The target is a phosphohydrolase from Deinococcales.

Target sequence: MPHRTLSARIRRKVNGYRAKASRLWRSMSPDDAQPDDAWAARFLTEAEAHVYRSMDPRDRDHACRVARHLLREHPGAQSELLAAALLHDCGKSLRPYALWERVAVGLIPNRLTRLLPPLGALGIRAHHPELGARLLAHAGARPRVARLVARHHHPGGDPEAELLHLYDDQE

Starting minibinder: MPTIEYKRSGDDYSALVYDDDGDVTLFFFTRNADGELVLDEYYKWRADDPDNFDYFGPDDVDDDRDDYEFALDALERL

The predicted pose of the binder on its target:
């Protein structure tokens, strides 16, 4: 059995469950988000801003809080890092459709159980860093931005990804 | 017949390779001081199965040699 393939899948699943629990708690908050999109746009290219504007207002508001916190503590932060903070949850824009489609198709053929808990939602939510990186690369975002977004749950020793991960966890 | 979408900013490169088998591979490269494109990491998944994402380091590339060489050849022409 190839050690790389099995080990990578196990690591991704464990980290995914940890991230899901935190995100589910935050998602139960009322939707009164007021993101400062004009401030955010200062750090984004046109391609990146297009992706940012497609994000749910709650995700944009969270992203602005992460970016502002990061900038306060690290005034020399590069625009790529601040852009990654603003865009780190952009893969969630793809996931609401995938979650609904997965729940409808993959859960139960039984007509009486259409209200079952979305267990697939927890699994899919673990992959939004990679989905976001794909979206950003496809949109023509700066490669460093896409890479930081891909790594924000698993920084792998990248100092900027470590900072993004740290401040994402605090907000 | 794979296709590629790529972006460069300074010395940082990203490449999306869509192969005929339905795999999508996202490569990240950095151009070093000697002018060589160095693979930093890559991610692979099925286009129709977003839950099945894997990430890899440069030491894993032998398993994905064809897609890697396709991306590298395309980027070297920049």
């Amino acid at each position: 059995m190839p050690h790389r393939t099995l080990s990578a899948r196990i690591r991704r699943k464990v980290n995914g469950y940890r991230a899901k629990a935190s995100r589910l708690w935050r998602s139960m908050s009322p939707d009164d988000a007021q993101p400062d999109d004009a401030w955010a746009a200062r750090f984004l290219t046109e391609a990146e801003a297009h992706v940012y504007r497609s994000m749910d207002p709650r995700d944009r508001d969270h992203a602005c809080r992460v970016a502002r916190h990061l900038l306060r503590e690290h005034p020399g932060a590069q625009s790529e890092l601040l852009a990654a903070a603003l865009l780190h949850d952009c893969g969630k824009s793809l996931r609401p459709y995938a979650l609904w489609e997965r729940v409808a198709v993959g859960l139960i053929p039984n007509r009486l159980t259409r209200l079952l808990p979305p267990l697939g939602a927890l699994g899919i939510r673990a992959h939004h860093p990679e989905l976001g990186a794909r979206l950003l690369a496809h949109a023509g975002a700066r490669p460093r931005v896409a890479r930081l977004v891909a790594r924000h749950h698993h920084p792998g020793g990248d100092p900027e990804a470590e900072l993004l991960h740290l401040y994402d966890d605090q907000e | 017949m794979p296709t590629i979408e790529y972006k460069r900013s300074g010395d940082d490169y990203s490449a999306l390779v869509y192969d005929d088998d339905g795999d999508v591979t996202l490569f990240f490269f950095t151009r070093n001081a000697d002018g060589e494109l160095v693979l930093d990491e890559y991610y692979k998944w099925r286009a129709d199965d977003p839950d099945n994402f894997d990430y890899f380091g440069p030491d894993d590339v032998d398993d994905d040699r064809d897609d890697y060489e396709f991306a590298l050849d395309a980027l070297e022409r920049l």

Every structure and binding outcome here is a computed prediction, not a measurement.

## S9A

How does S9A rate as a change to the binder? Harmful to predicted binding, most likely. S9, on strand 1, rests against the target's R142, and with alanine there is no convincing bound arrangement. The lost hydroxyl may matter beside that polar arginine.

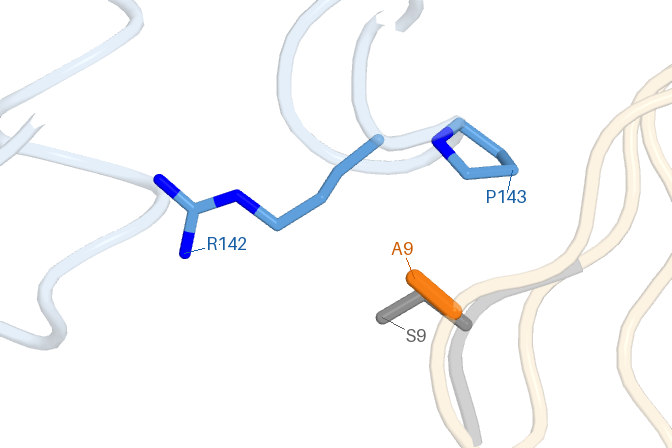
S9A, with the old side chain gray, the new one orange, and target residues R142 and P143 blue. In every panel, a dashed line is a polar contact in that particular model; the description keeps to bonds found in a majority of the models.

## T30S+F56G+D67N

What does T30S+F56G+D67N do to predicted affinity? It raises it greatly, and this variant becomes the working design. T30 on strand 3 only grazes the target's R147, while F56 on strand 5 and D67 on helix 1 make no lasting contact. Neither do their three replacements.

Elsewhere, the binder's V24 gains contact with target R134, and its W45 with target E130 and L131, while its F53 loses L131. The benefit looks indirect, and no single swap can take the credit.

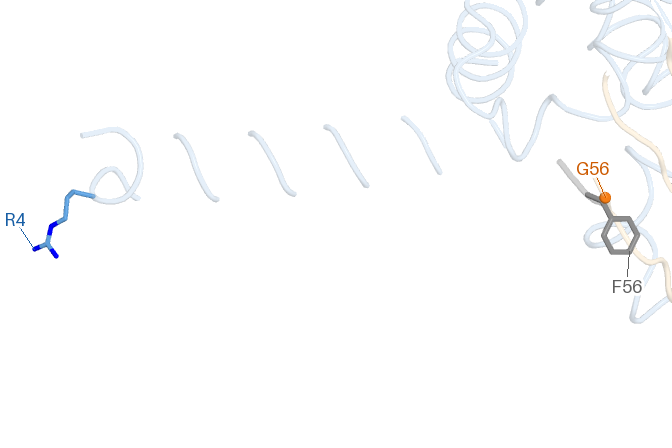
F56G, shown with target residue R4.

## S9Q

Is the S9Q variant predicted to be the better binder? No, it is predicted to be far worse. Serine's contact with target R142 gives way to an uncertain placement of the binder. Since both smaller alanine and longer glutamine lose, the position may need a side chain that is compact and polar.

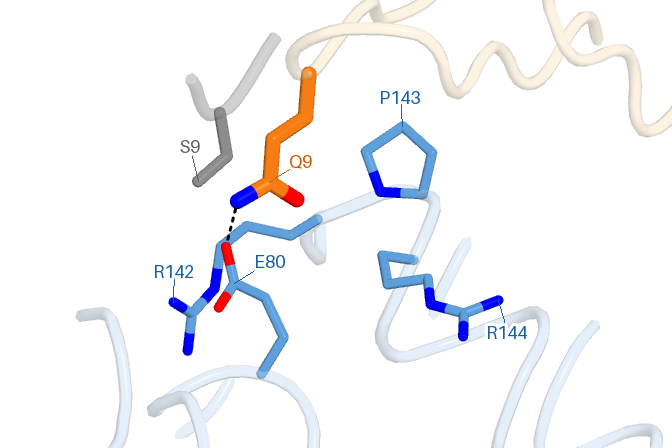
S9Q, with target residues E80, R142, P143 and R144.

## D51L

How does D51L rate for predicted binding? Very harmful, most likely. In the working design, this loop aspartate forms a salt bridge with target R95. Leucine keeps the backbone hydrogen bond to target H127 but trades the bridge for packing against P118 and L131. The new contacts of the binder's V24 and W45 also vanish, so the cost may extend beyond the missing charge.

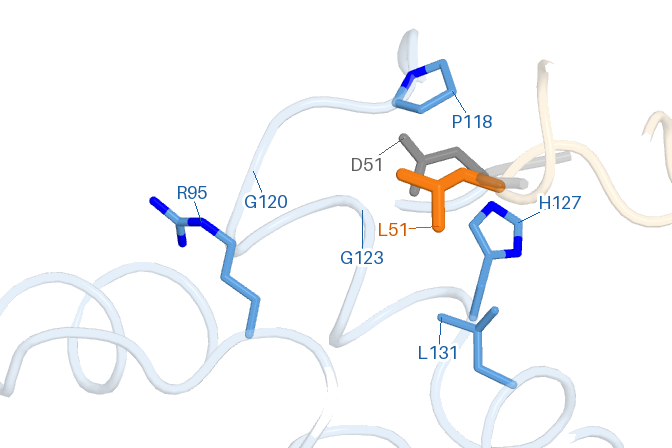
D51L, with target residues including R95, P118, H127 and L131.

## K7R

What does K7R do to modelled affinity? It lowers it sharply. K7 on strand 1 lies against the target's G140 and P143, and the arginine variant finds no reliable fit. The charge is unchanged, which suggests that arginine's broad, flat tip suits this spot poorly.

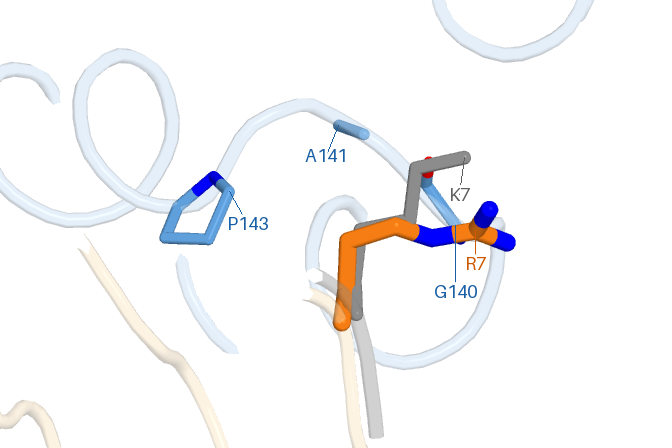
K7R, with target residues G140, A141 and P143.

## Y13R

Is Y13R expected to bind better? No, much worse. Y13 on strand 2 only brushes target P143, yet arginine leaves the complex poorly defined. So faint a contact doesn't explain the loss, though the ring may support the binder's own fold.

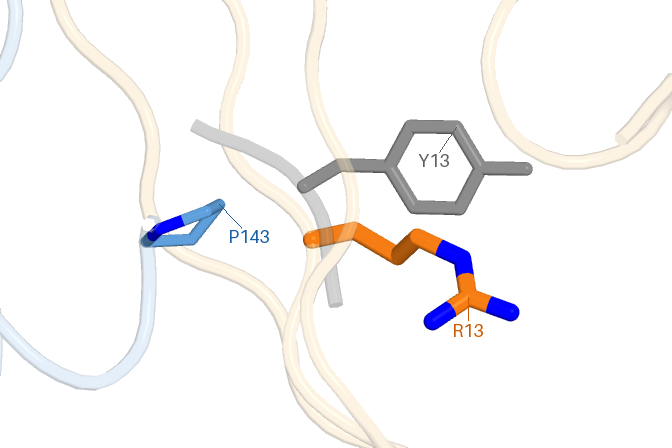
Y13R, with target residue P143.

## E41N

How does E41N rate as a swap? Most likely very damaging to predicted binding. E41 on strand 4 forms salt bridges with the target's R147 and R151. Asparagine is shorter and uncharged, so it cannot make them, which is probably why the variant has no dependable placement.

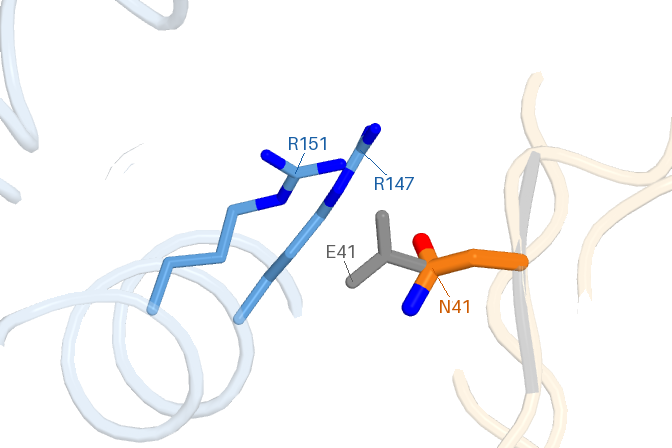
E41N laid onto the earlier design's pose, with target residues R147 and R151.

## F53N

What does F53N do to predicted affinity? It raises it, and the swap joins the working design. Both side chains at this loop position touch target E130, but the binder's neighboring N52 now packs against target H127 and hydrogen-bonds to it. A smaller, polar residue may let the loop settle more comfortably against the target's helix.

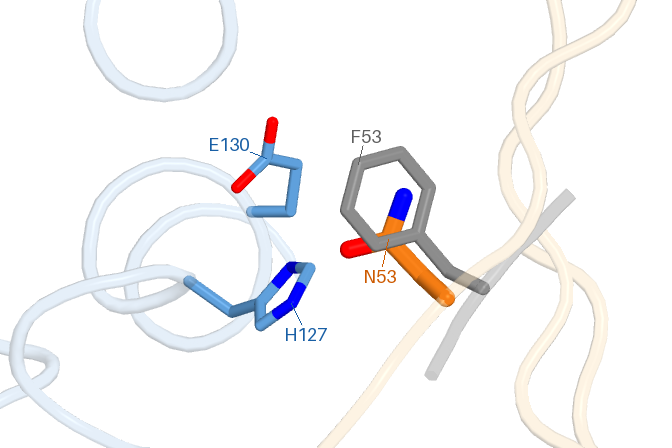
F53N, with target residues H127 and E130.

## E5F

Is E5F predicted to bind more tightly? No, far more weakly. E5 on strand 1 hydrogen-bonds to target H138, and with phenylalanine no clear binding mode emerges. The ring adds bulk and cannot replace that bond, and either could explain the drop.

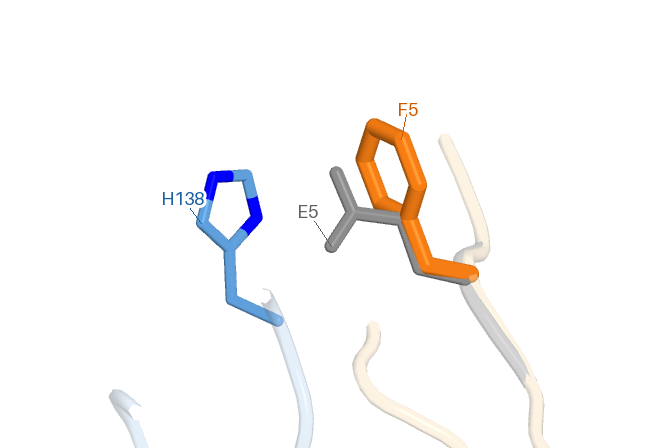
E5F laid onto the earlier design's pose, with target residue H138.

## V24Q

How does V24Q rate for modelled binding? Neutral, most likely, so valine stays. V24 on strand 3 packs against target R134, which glutamine only skims. The binder's L16 and P50 pick up contacts with R134, perhaps offsetting packing lost at the target's A137, P143 and R147.

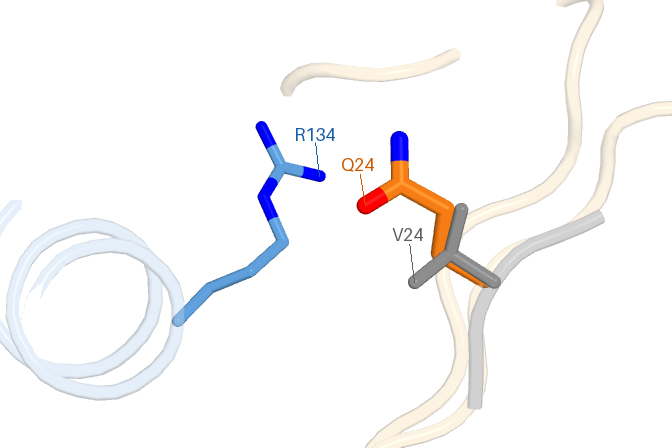
V24Q, with target residue R134.

## K7R+D40N+E41M

What does K7R+D40N+E41M do to expected affinity? It cuts it severely, leaving no trustworthy complex. The binder's D40 and E41 both pair with target R147, and E41 also with R151, but neutral replacements cannot form those salt bridges. K7R is already damaging alone, so the blame can't be apportioned.

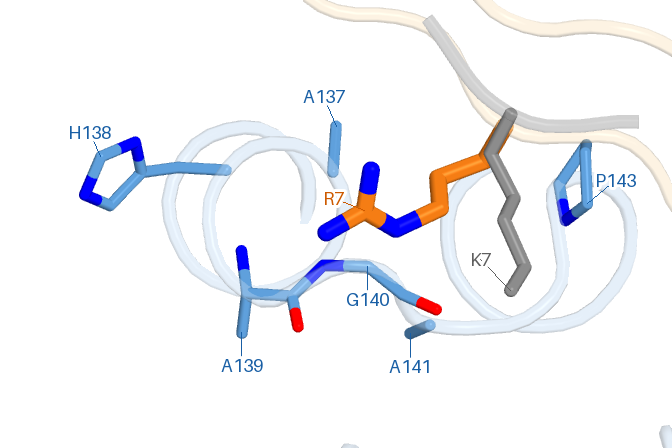
K7R laid onto the earlier design's pose, with target residues including G140 and P143.

## E5A+V24I+F28Y

Is E5A+V24I+F28Y predicted to be the better binder? No, it is far worse, and its placement is uncertain. Alanine cannot keep E5's hydrogen bond to target H138, and isoleucine adds bulk by target R134. Tyrosine adds a hydroxyl where F28, on strand 3, meets target A146 and R147. Any of these could contribute.

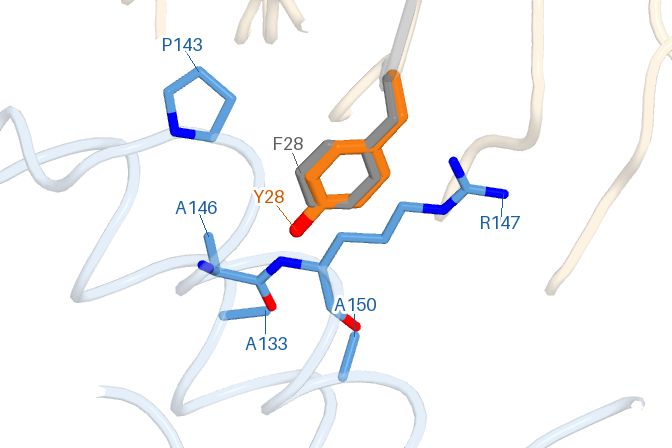
F28Y laid onto the earlier design's pose, with target residues including A146 and R147.

## E41W+D51E+N52D

How does E41W+D51E+N52D rate? Very harmful to predicted binding, most likely, with no settled fit. Tryptophan cannot supply E41's salt bridges, and aspartate alters the group that hydrogen-bonds to target H127. The binder's D51 makes only glancing contacts by now. Given E41N, the lost charge is a plausible suspect, though it isn't isolated here.

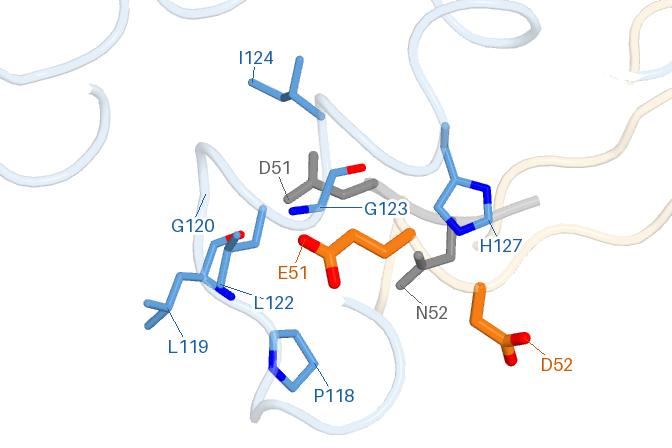
D51E and N52D laid onto the earlier design's pose, with target residues including G120, G123 and H127.

## N52Y

What does N52Y do to predicted affinity? Nothing meaningful, and the working design keeps asparagine. Tyrosine still lies against target H127 but loses the hydrogen bond, and the binder's D12 loses contact with target P143. Packing by the larger ring may make up the difference.

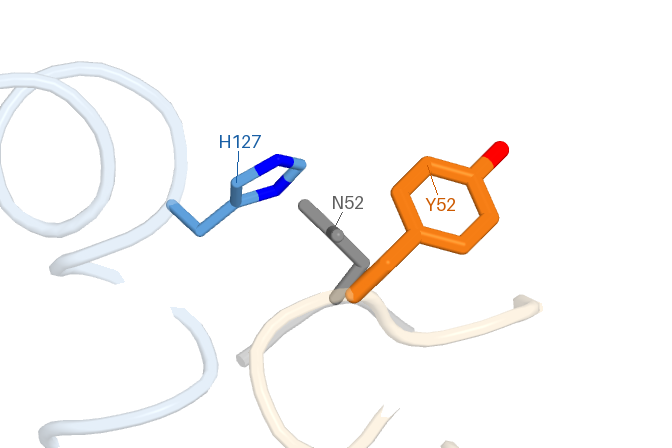
N52Y, with target residue H127.

## R8I+D12I+F28Y

Is R8I+D12I+F28Y expected to bind better? No, far worse, with no convincing position on the target. R8 on strand 1 grazes target P143 and D12 on strand 2 rests against it, and both go from charged to hydrophobic. F28Y again alters the ring facing target A146 and R147, but its own effect remains unknown.

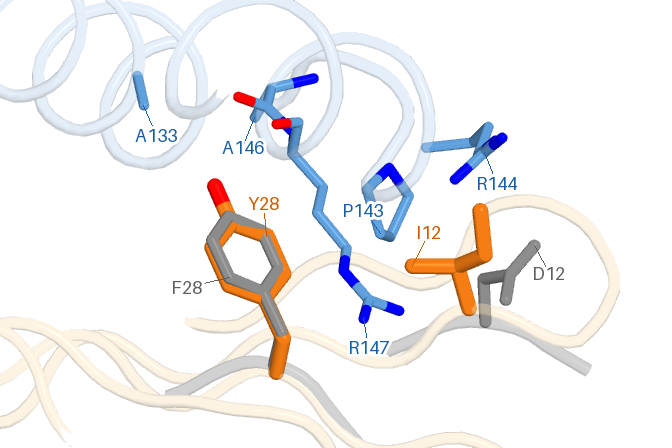
F28Y and D12I laid onto the earlier design's pose, with target residues including P143, A146 and R147.

## S9T+Y13F+D51E

How does S9T+Y13F+D51E rate for predicted binding? Most likely neutral, and it isn't carried forward. Threonine keeps the contact with target R142, phenylalanine still brushes P143, and glutamate reaches G120, while the binder's D12 and E41 lose some packing. Retaining a small hydroxyl side chain, a ring and a negative charge may explain the tolerance.

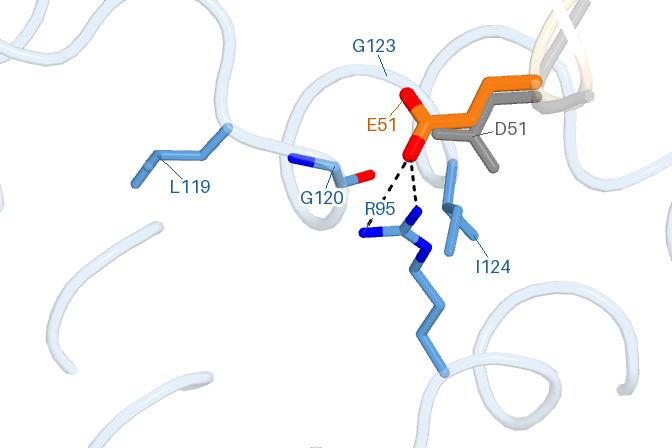
D51E, with target residues including R95, G120 and G123.

## S9D+D12I+L26V

What does S9D+D12I+L26V do to computed affinity? It lowers it steeply, and the bound arrangement becomes unclear. The swaps put a charge beside target R142, remove one beside P143, and shorten the strand 3 leucine covering target A133 and A137. Valine may not reach those alanines, but the other swaps could matter as much.

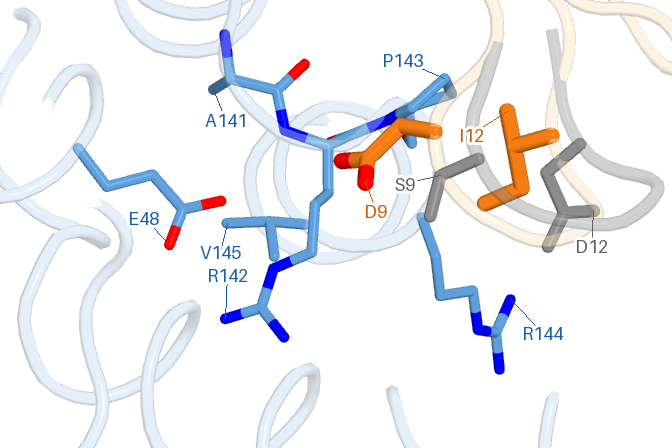
S9D and D12I laid onto the earlier design's pose, with target residues including R142, P143 and R144.

## D12K+L16M+E41Q

Is D12K+L16M+E41Q predicted to be the stronger binder? No, it is much weaker, with no reliable complex. Lysine reverses the charge by target P143, and flexible methionine replaces the strand 2 leucine against target A137 and H138. Glutamine keeps E41's size without its charge, so lost salt bridges may again be part of the cause.

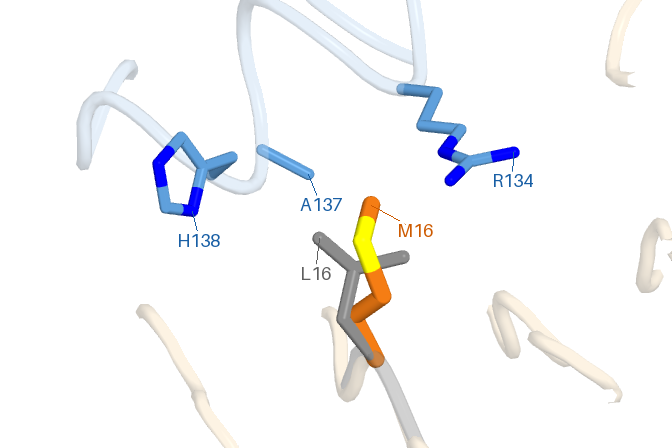
L16M laid onto the earlier design's pose, with target residues R134, A137 and H138.

## What this target wants

The best design carries T30S+F53N+F56G+D67N and is predicted to bind far better than the start.

Final sequence: MPTIEYKRSGDDYSALVYDDDGDVTLFFFSRNADGELVLDEYYKWRADDPDNNDYGGPDDVDDDRDNYEFALDALERL

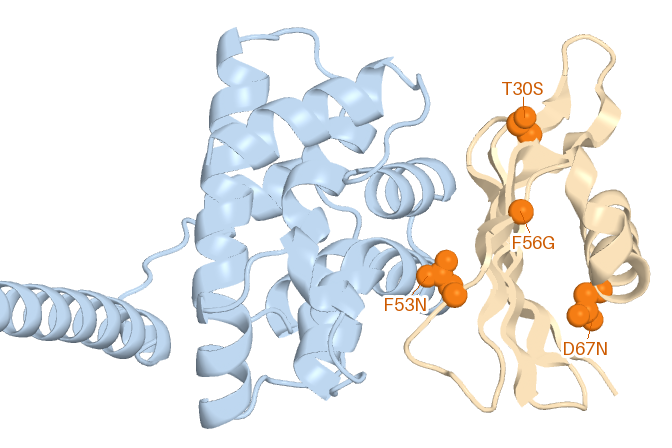
The final complex, with the target pale blue, the binder pale orange, and side chains that differ from the start as orange spheres.

The predictions favor a sheet that lays hydrophobic side chains across the target's helices. The binder's L16, L26, F28 and Y43 cover the target's A133, A137, A146 and A150, while its V24 and W45 meet target R134. Beside them, acidic D40 and E41 engage target R147, with E41 also reaching R151. Every variant that removes E41's charge fares far worse.

On binder strand 1, the models prefer a hydrogen-bonding glutamate at 5, lysine over arginine at 7, and a small hydroxyl side chain at 9. In the binder's loop facing target H127 and E130, they favor asparagine over phenylalanine at 53 and accept asparagine or tyrosine at 52.

The predicted gains come from that loop and from a group of positions with little direct contact. The predictions argue against leucine at binder position 51, arginine at 13, and disturbing either the strand 1 contacts or the acidic pair on strand 4.